Biochemist: The target is a TusA family sulfurtransferase from Geminicoccus, with this sequence: MSDRRYDVLVDARGLACPMPLVKARQALMVMDPGATVCILATDPAAPGDFEEFVEISGHALERSDREKDVFLIVLRKKG

The starting nanobody, numbered sequentially along its chain, is: QVQLQESGGGLVQAGGSLRLSCAASEHTYSRYAAGWFRQAPGKEREFVAAINSRGGSTYYADSVKGRFTISRDNAKRTQYLQMSSLKPEDTAVYYCAAFGLERRRGGGELFDYWGQGTQVTVSS

Structure prediction before any mutation:
């Protein structure tokens, strides 16, 4: 079985920045505190954008991985 | 599938007011959170305002707090952005959005719907 390590998926592959972050912010608005969101992105700027975002927002960056040309970023909603 | 269409954009002088409307195609719209985003030339799309599905909680970007008000009328499948004390910096294409979580195998997945945008131009 797949090892599921997040509660919400945001599929932003093929989208240019800032759209992965825009979609992640939308998900965070409708998520419970403490829940996790996984963002899939292909724009090379995405990992840096999310690193900057978590510093400002207070959410936690739990994963920032790359598999081939896909970035996998997991955030935990503060609170 | 929700389709969104903005209206009410235009040219306005600094200090003026403008009301944007966004109509949704489906009654299921009332189950979604709603929002407004904007994009100025040469800049990234940014969050402006959001309102929960039932209309009880609102959220604003710091740059618009006290000047903009988001509202919705679920019976009419419409959301609004009332803009007051407009500044040239508010010039942008404004996009309405509806978004929520869809149950998927292994958890939820974000779905979001976007309008095509409406131009707001604030002259000095």
């Amino acid at each position: 079985m797949s090892d599921r390590r997040y509660d919400v998926l945001v599929d932003a592959r093929g989208l240019a920045c800032p759209m992965p972050l825009v979609k992640a912010r939308q998900a965070l608005m409708v998520m419970d505190p403490g829940a996790t969101v996984c963002i899939l992105a292909t724009d090379p700027a995405a990992p840096g954008d999310f690193e900057e975002f978590v510093e400002i927002s207070g959410h936690a960056l739990e994963r920032s991985d790359r598999e081939k040309d896909v970035f996998l970023i997991v955030l935990r909603k503060k609170g | 599938q929700v389709q969104l269409q903005e209206s009410g954009g235009g040219l306005v002088q600094a200090g003026g007011s403008l009301r944007l409307s966004c109509a949704a195609s489906e009654h299921t719209y009332s189950r979604y959170a709603a929002g407004w985003f904007r994009q100025a030339p040469g800049k990234e799309r940014e969050f402006v305002a959001a309102i929960n599905s039932r209309g009880g909680s609102t959220y604003y970007a710091d740059s618009v707090k006290g000047r903009f008000t988001i509202s919705r009328d679920n019976a009419k499948r419409t959301q609004y952005l009332q803009m007051s004390s407009l500044k040239p910096e508010d010039t942008a294409v404004y996009y309405c959005a509806a978004f929520g979580l869809e149950r998927r195998r292994g958890g939820g997945e974000l779905f979001d719907y976007w309008g095509q945008g409406t131009q707001v131009t604030v002259s000095s």

Structural biologist: All structures and effects here are computed, not measured, with each effect coming from a comparison of predicted interfaces.

Biochemist: What happens with F99Y, G100Q and L101V, all in the binder's CDR3?

Structural biologist: They are predicted to impair binding severely. In the starting design, our reference, Phe99 lies against Gln26, Met29 and Val30 on a target helix, Gly100 grazes Val30, and Leu101 reaches Val8 and Val30. The variant has no reliable placement. Added polarity and a shorter side chain may suit this greasy patch poorly, but the three effects cannot be separated.

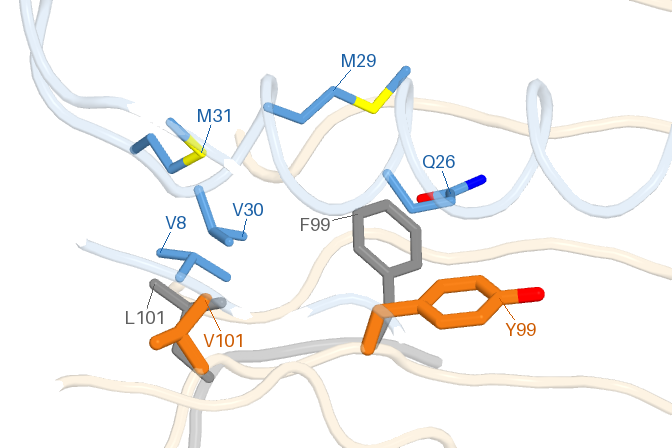
F99Y and L101V near target Val8, Gln26, Met29 and Val30, with old side chains gray, new ones orange and target residues blue. Here and below, any dashes link polar atoms that lie close in one sampled model; the discussion ignores those that don't recur across predictions.

Biochemist: And G100F on its own?

Structural biologist: That too is predicted to impair binding greatly, leaving the complex uncertain. Although the binder's Gly100 only brushes target Val30, a ring may not fit there, or the loop may need glycine's flexibility.

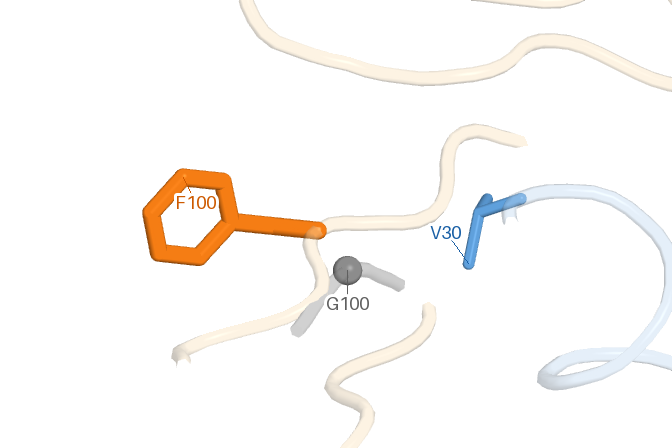
G100F beside target Val30.

Biochemist: What about A50Y, in CDR2?

Structural biologist: A large predicted impairment of binding. The binder's small Ala50 touches target Met29, whereas the tyrosine version finds no dependable arrangement. The ring probably crowds the methionine's space.

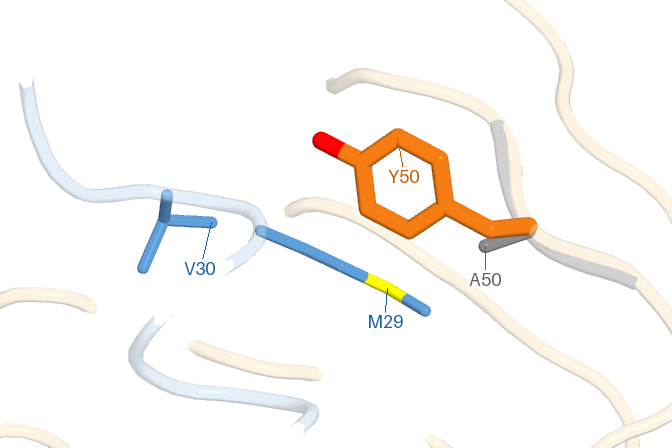
A50Y overlaid on the reference pose, near target Met29 and Val30.

Biochemist: How do G106E, L110F and D112H fare in CDR3?

Structural biologist: Binding is predicted to be badly impaired. In the reference, Leu110 makes a backbone hydrogen bond to target Leu9 and nestles among Val10, Lys23, Gln26 and Ala27. Binder Asp112 forms a salt bridge with Lys23, and Gly106 skims target Tyr6. Extra bulk and lost charge pairing could both matter, but the variant's geometry is too uncertain to tell.

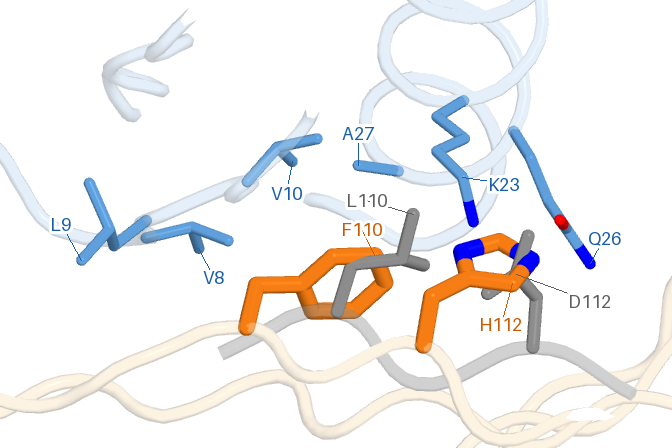
L110F and D112H with target Leu9, Val10, Lys23, Gln26 and Ala27.

Biochemist: Suppose we combine F99G, L101V and L110I.

Structural biologist: The set is predicted to impair binding sharply, with no trustworthy complex. It removes the binder's ring from the target helix and trims or reshapes both leucines that span helix and strand. I suspect too much hydrophobic contact is disturbed at once.

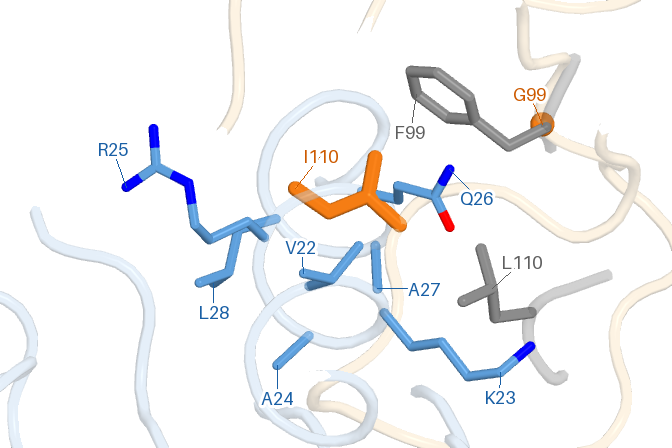
L110I and F99G superposed on the reference pose, beside target Lys23, Gln26 and Ala27.

Biochemist: And A50T, G100D and G108R?

Structural biologist: Together they are predicted to impair binding heavily. The binder's Gly108 hydrogen-bonds through its backbone to target Asp7 and Leu9, while the other two sites border Met29 and Val30. Arginine might seem a good partner for Asp7, but the variant never settles convincingly. A charge beside hydrophobic Val30 is one possible cause.

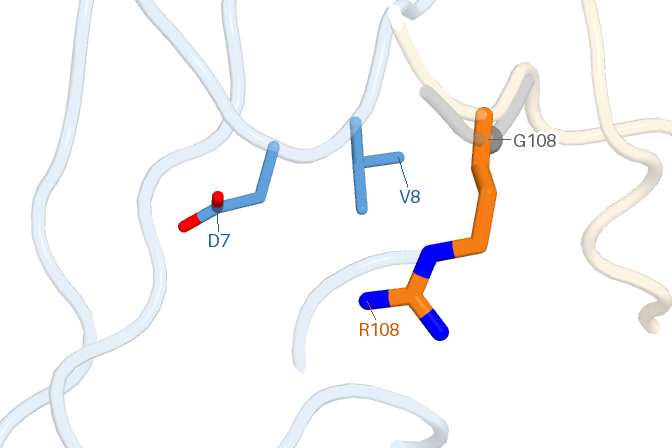
G108R next to target Asp7 and Val8.

Biochemist: What do F99E, G106A and G108S do?

Structural biologist: They bring a steep predicted impairment of binding and an unresolved pose. Glutamate replaces the binder ring covering target Met29 and Val30, a poor chemical match, though the loss of two flexible glycines near the target strand could contribute.

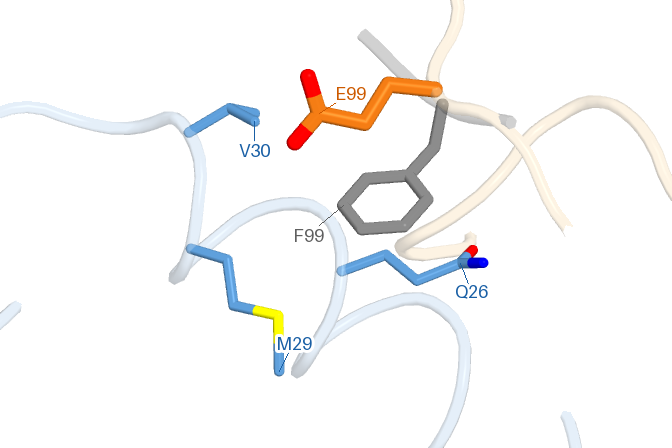
F99E placed on the reference pose, facing target Gln26, Met29 and Val30.

Biochemist: What about F99S alone?

Structural biologist: This single mutation is predicted to impair binding drastically, and no credible complex remains. Serine cannot cover target Gln26, Met29 and Val30 as phenylalanine does, which suggests the binder depends on a large hydrophobic group here.

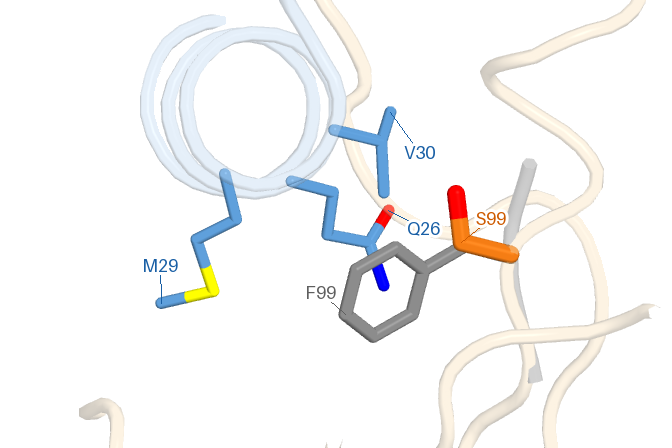
F99S overlaid on the reference pose, with target Gln26, Met29 and Val30.

Biochemist: How about A97Y, E109W and L110D?

Structural biologist: They are predicted to impair binding profoundly. In the reference, Ala97 just reaches target Gln26 and Glu109 rests on target Leu9. The variant, which cannot be placed with confidence, enlarges both and puts a charge where Leu110 meets target Val10 and Ala27. Burying an aspartate would be costly, but it is not tested alone.

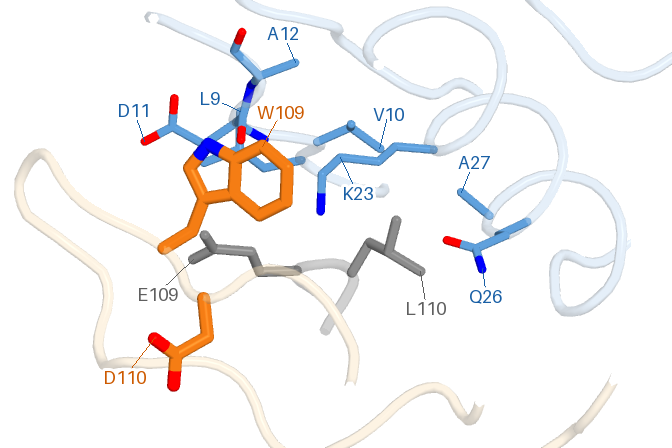
L110D and E109W laid onto the reference pose, near target Leu9, Val10, Lys23 and Ala27.

Biochemist: And F99W?

Structural biologist: It is predicted to improve binding. Trp99 keeps the contacts with target Gln26, Met29 and Val30 and adds a hydrogen bond to the Gln26 backbone. Indole offers both a broad hydrophobic face and an NH donor, which plausibly explains the gain. This variant becomes the reference.

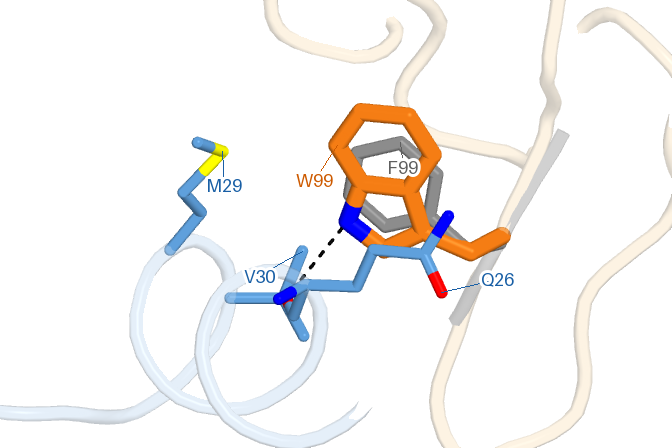
F99W against target Gln26, Met29 and Val30.

Biochemist: On that background, what comes of S57R in CDR2 with G107I and G108L in CDR3?

Structural biologist: Predicted binding improves, and all three are carried forward. Where Gly107 only grazed target Asp7, Ile107 leans on target Tyr6. Leu108 retains the backbone bonds to Asp7 and Leu9 and adds contact with target Val8. Binder position 57 has no lasting contact either way. The added hydrophobic contact is the likely benefit, though no mutation is isolated.

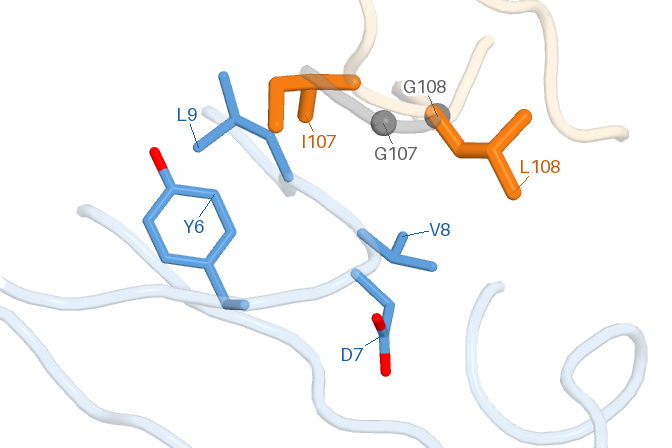
G108L and G107I along target Tyr6, Asp7, Val8 and Leu9.

Biochemist: What follows from E109G, F111S and D112S in CDR3?

Structural biologist: Predicted binding is about unchanged, so the reference stays. Gly109 nearly loses touch with target Leu9, and position 111 remains off the interface. Ser112 trades the Lys23 salt bridge for a hydrogen bond to target Gln26. Elsewhere, binder Tyr59 gains contact with Met29, and Leu108 loses its bond to Asp7. The salt bridge therefore looks replaceable, at least in this combination.

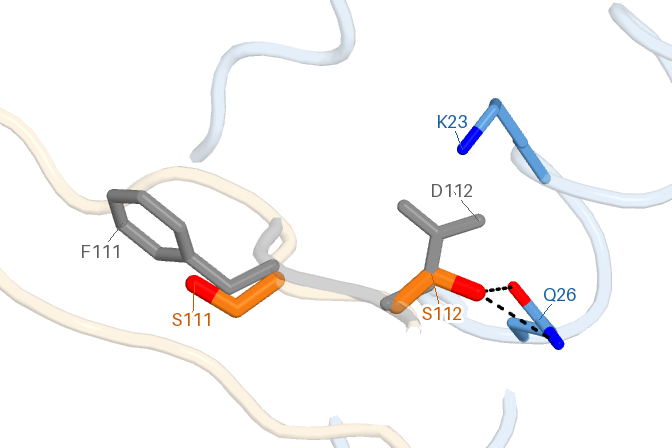
D112S and F111S with target Lys23 and Gln26.

Biochemist: And L101G, L108Y and D112N?

Structural biologist: That combination is predicted to impair binding strongly, with no reliable pose. It strips away the leucine touching target Val8 and Val30, puts a larger ring beside the target strand, and removes the charge facing Lys23. Since serine was tolerated at binder position 112, I suspect the other two more.

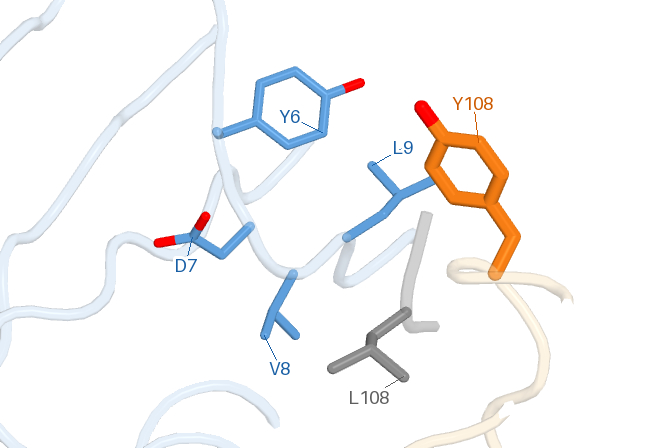
L108Y superposed on the reference pose, beside target Tyr6, Asp7, Val8 and Leu9.

Biochemist: Does G56D, in CDR2, make a difference?

Structural biologist: Binding is predicted to stay much the same. Neither glycine nor aspartate engages the target persistently from there, and the mutation is not kept.

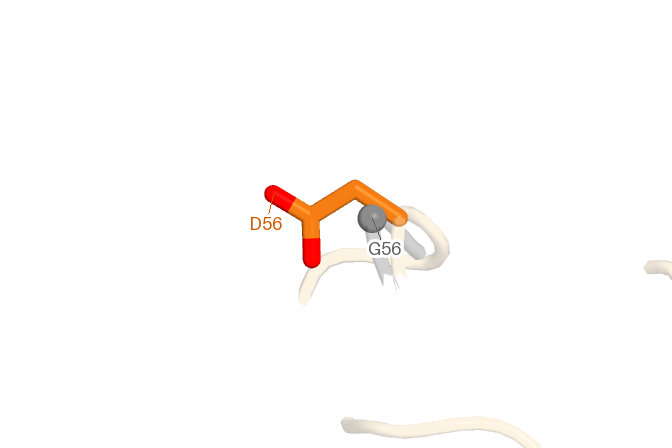
G56D, with no target residue close enough to draw.

Biochemist: What about R54K in CDR2, with R105G and F111G in CDR3?

Structural biologist: These are predicted to improve binding, giving a new reference. None of the sites steadily touches the target before or after. Elsewhere, binder Ala33 and Tyr59 now meet Met29, while Phe47 leaves it, Arg45 leaves target Met19, and Leu108 leaves Val8. Binder Glu109 also comes near the like-charged target Asp11. The contacts do not clearly explain the gain; the glycines may let CDR3 settle differently.

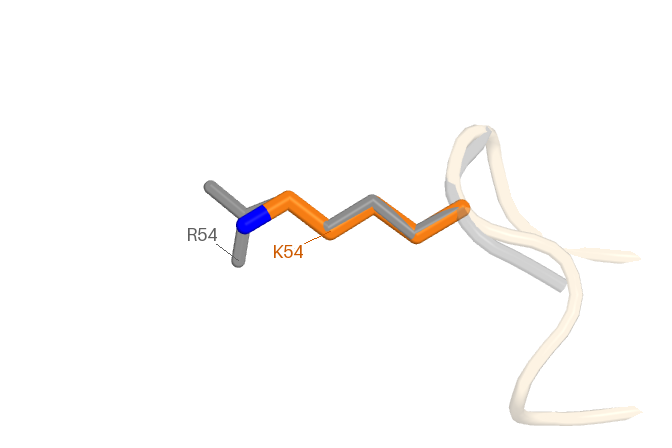
R54K, with no target residue near enough to show.

Biochemist: How do A50T, E109Y and L110K compare with that?

Structural biologist: They are predicted to impair binding substantially. Thr50 still touches target Met29, and Tyr109 keeps the Leu9 contact without the repulsion from Asp11. Lys110 hydrogen-bonds to target Gln26, but loses the backbone bond to Leu9 and the contacts with Val10 and Ala27, and brings its positive charge close to Lys23. That seems the likeliest cause, although binder Ala33 and Tyr59 also release Met29.

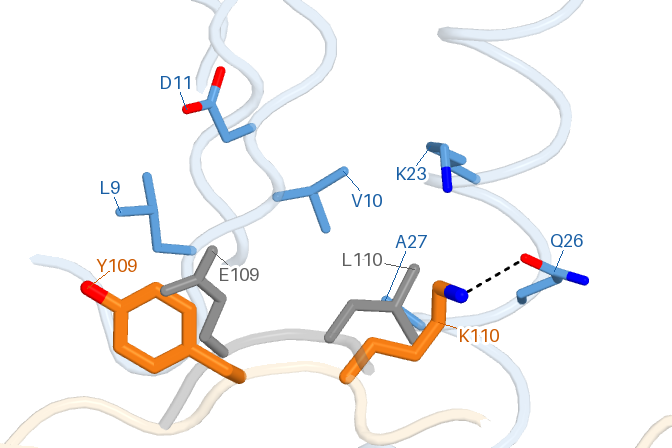
L110K and E109Y among target Leu9, Val10, Asp11, Lys23 and Gln26.

Biochemist: And Y59R, in CDR2?

Structural biologist: No appreciable change in binding is predicted, and Tyr59 stays. Arginine gives up the contact with target Met29, as does binder Ala33, but Phe47 returns to it and binder Trp114 reaches Gln26. Those shifts may compensate.

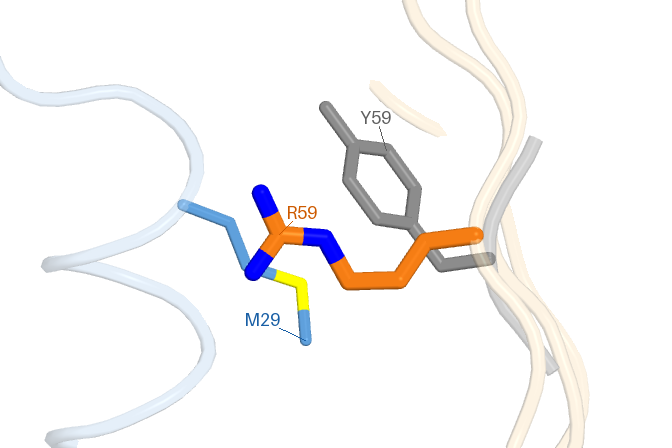
Y59R near target Met29.

Biochemist: What is the effect of Y59K, L101I and L110F?

Structural biologist: They are predicted to impair binding. Phe110 preserves the leucine's contacts, but Ile101 loses target Met31 while holding Val8 and Val30, and Lys59 only skims Met29. Binder Ala33 and Ala50 also leave Met29, and Ile107 leaves Tyr6. New contacts from Phe47 to Met29 and Leu108 to Val8 apparently do not make up for this. The reference stands.

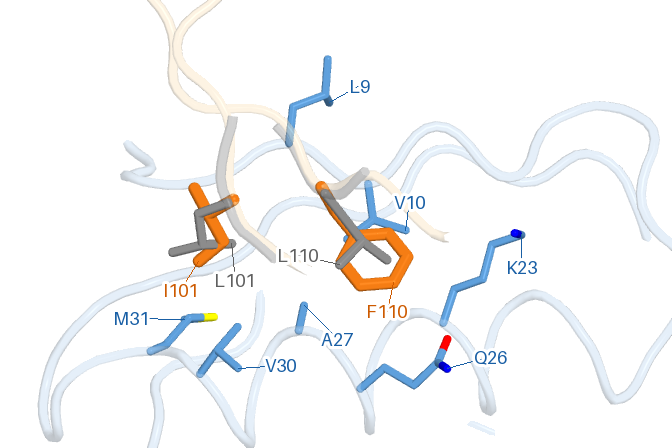
L110F and L101I with target Val10, Lys23, Gln26, Ala27, Val30 and Met31.

Biochemist: Which design is best overall?

Structural biologist: The one carrying R54K, S57R, F99W, R105G, G107I, G108L and F111G. It has a confidently modelled interface and is predicted to bind far better than the start.

Its sequence is: QVQLQESGGGLVQAGGSLRLSCAASEHTYSRYAAGWFRQAPGKEREFVAAINSKGGRTYYADSVKGRFTISRDNAKRTQYLQMSSLKPEDTAVYYCAAWGLERRGGILELGDYWGQGTQVTVSS

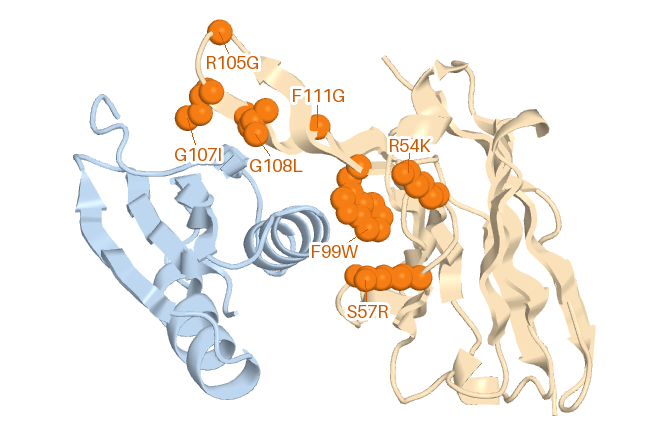
The final complex, with the target pale blue, the binder pale orange and side chains that differ from the start as orange spheres.

Biochemist: So what does this target want from a binder?

Structural biologist: The predictions favor hydrophobic coverage of its helix and neighboring strand, mostly by CDR3. Binder position 99 wants a large aromatic over Gln26, Met29 and Val30, with tryptophan the best tried. Leucine suits 101, against Val8, Val30 and Met31, and 110, among Val10, Lys23, Gln26 and Ala27. Every variant replacing either leucine fares worse, though always with other mutations present.

Along the strand, they favor backbone hydrogen bonds from binder positions 108 and 110 to Leu9, with aliphatic side chains at 107 and 108. The binder's framework Phe37, Glu44 and Trp114 cover target Pro18, Met19, Val22 and Gln26 between them. Asp112 complements target Lys23 but seems less essential, and binder positions 56 and 59 tolerate some change.

The things to avoid are bulky rings at binder positions 50 and 100, a small or charged residue at 99 and, probably, either charge at 110.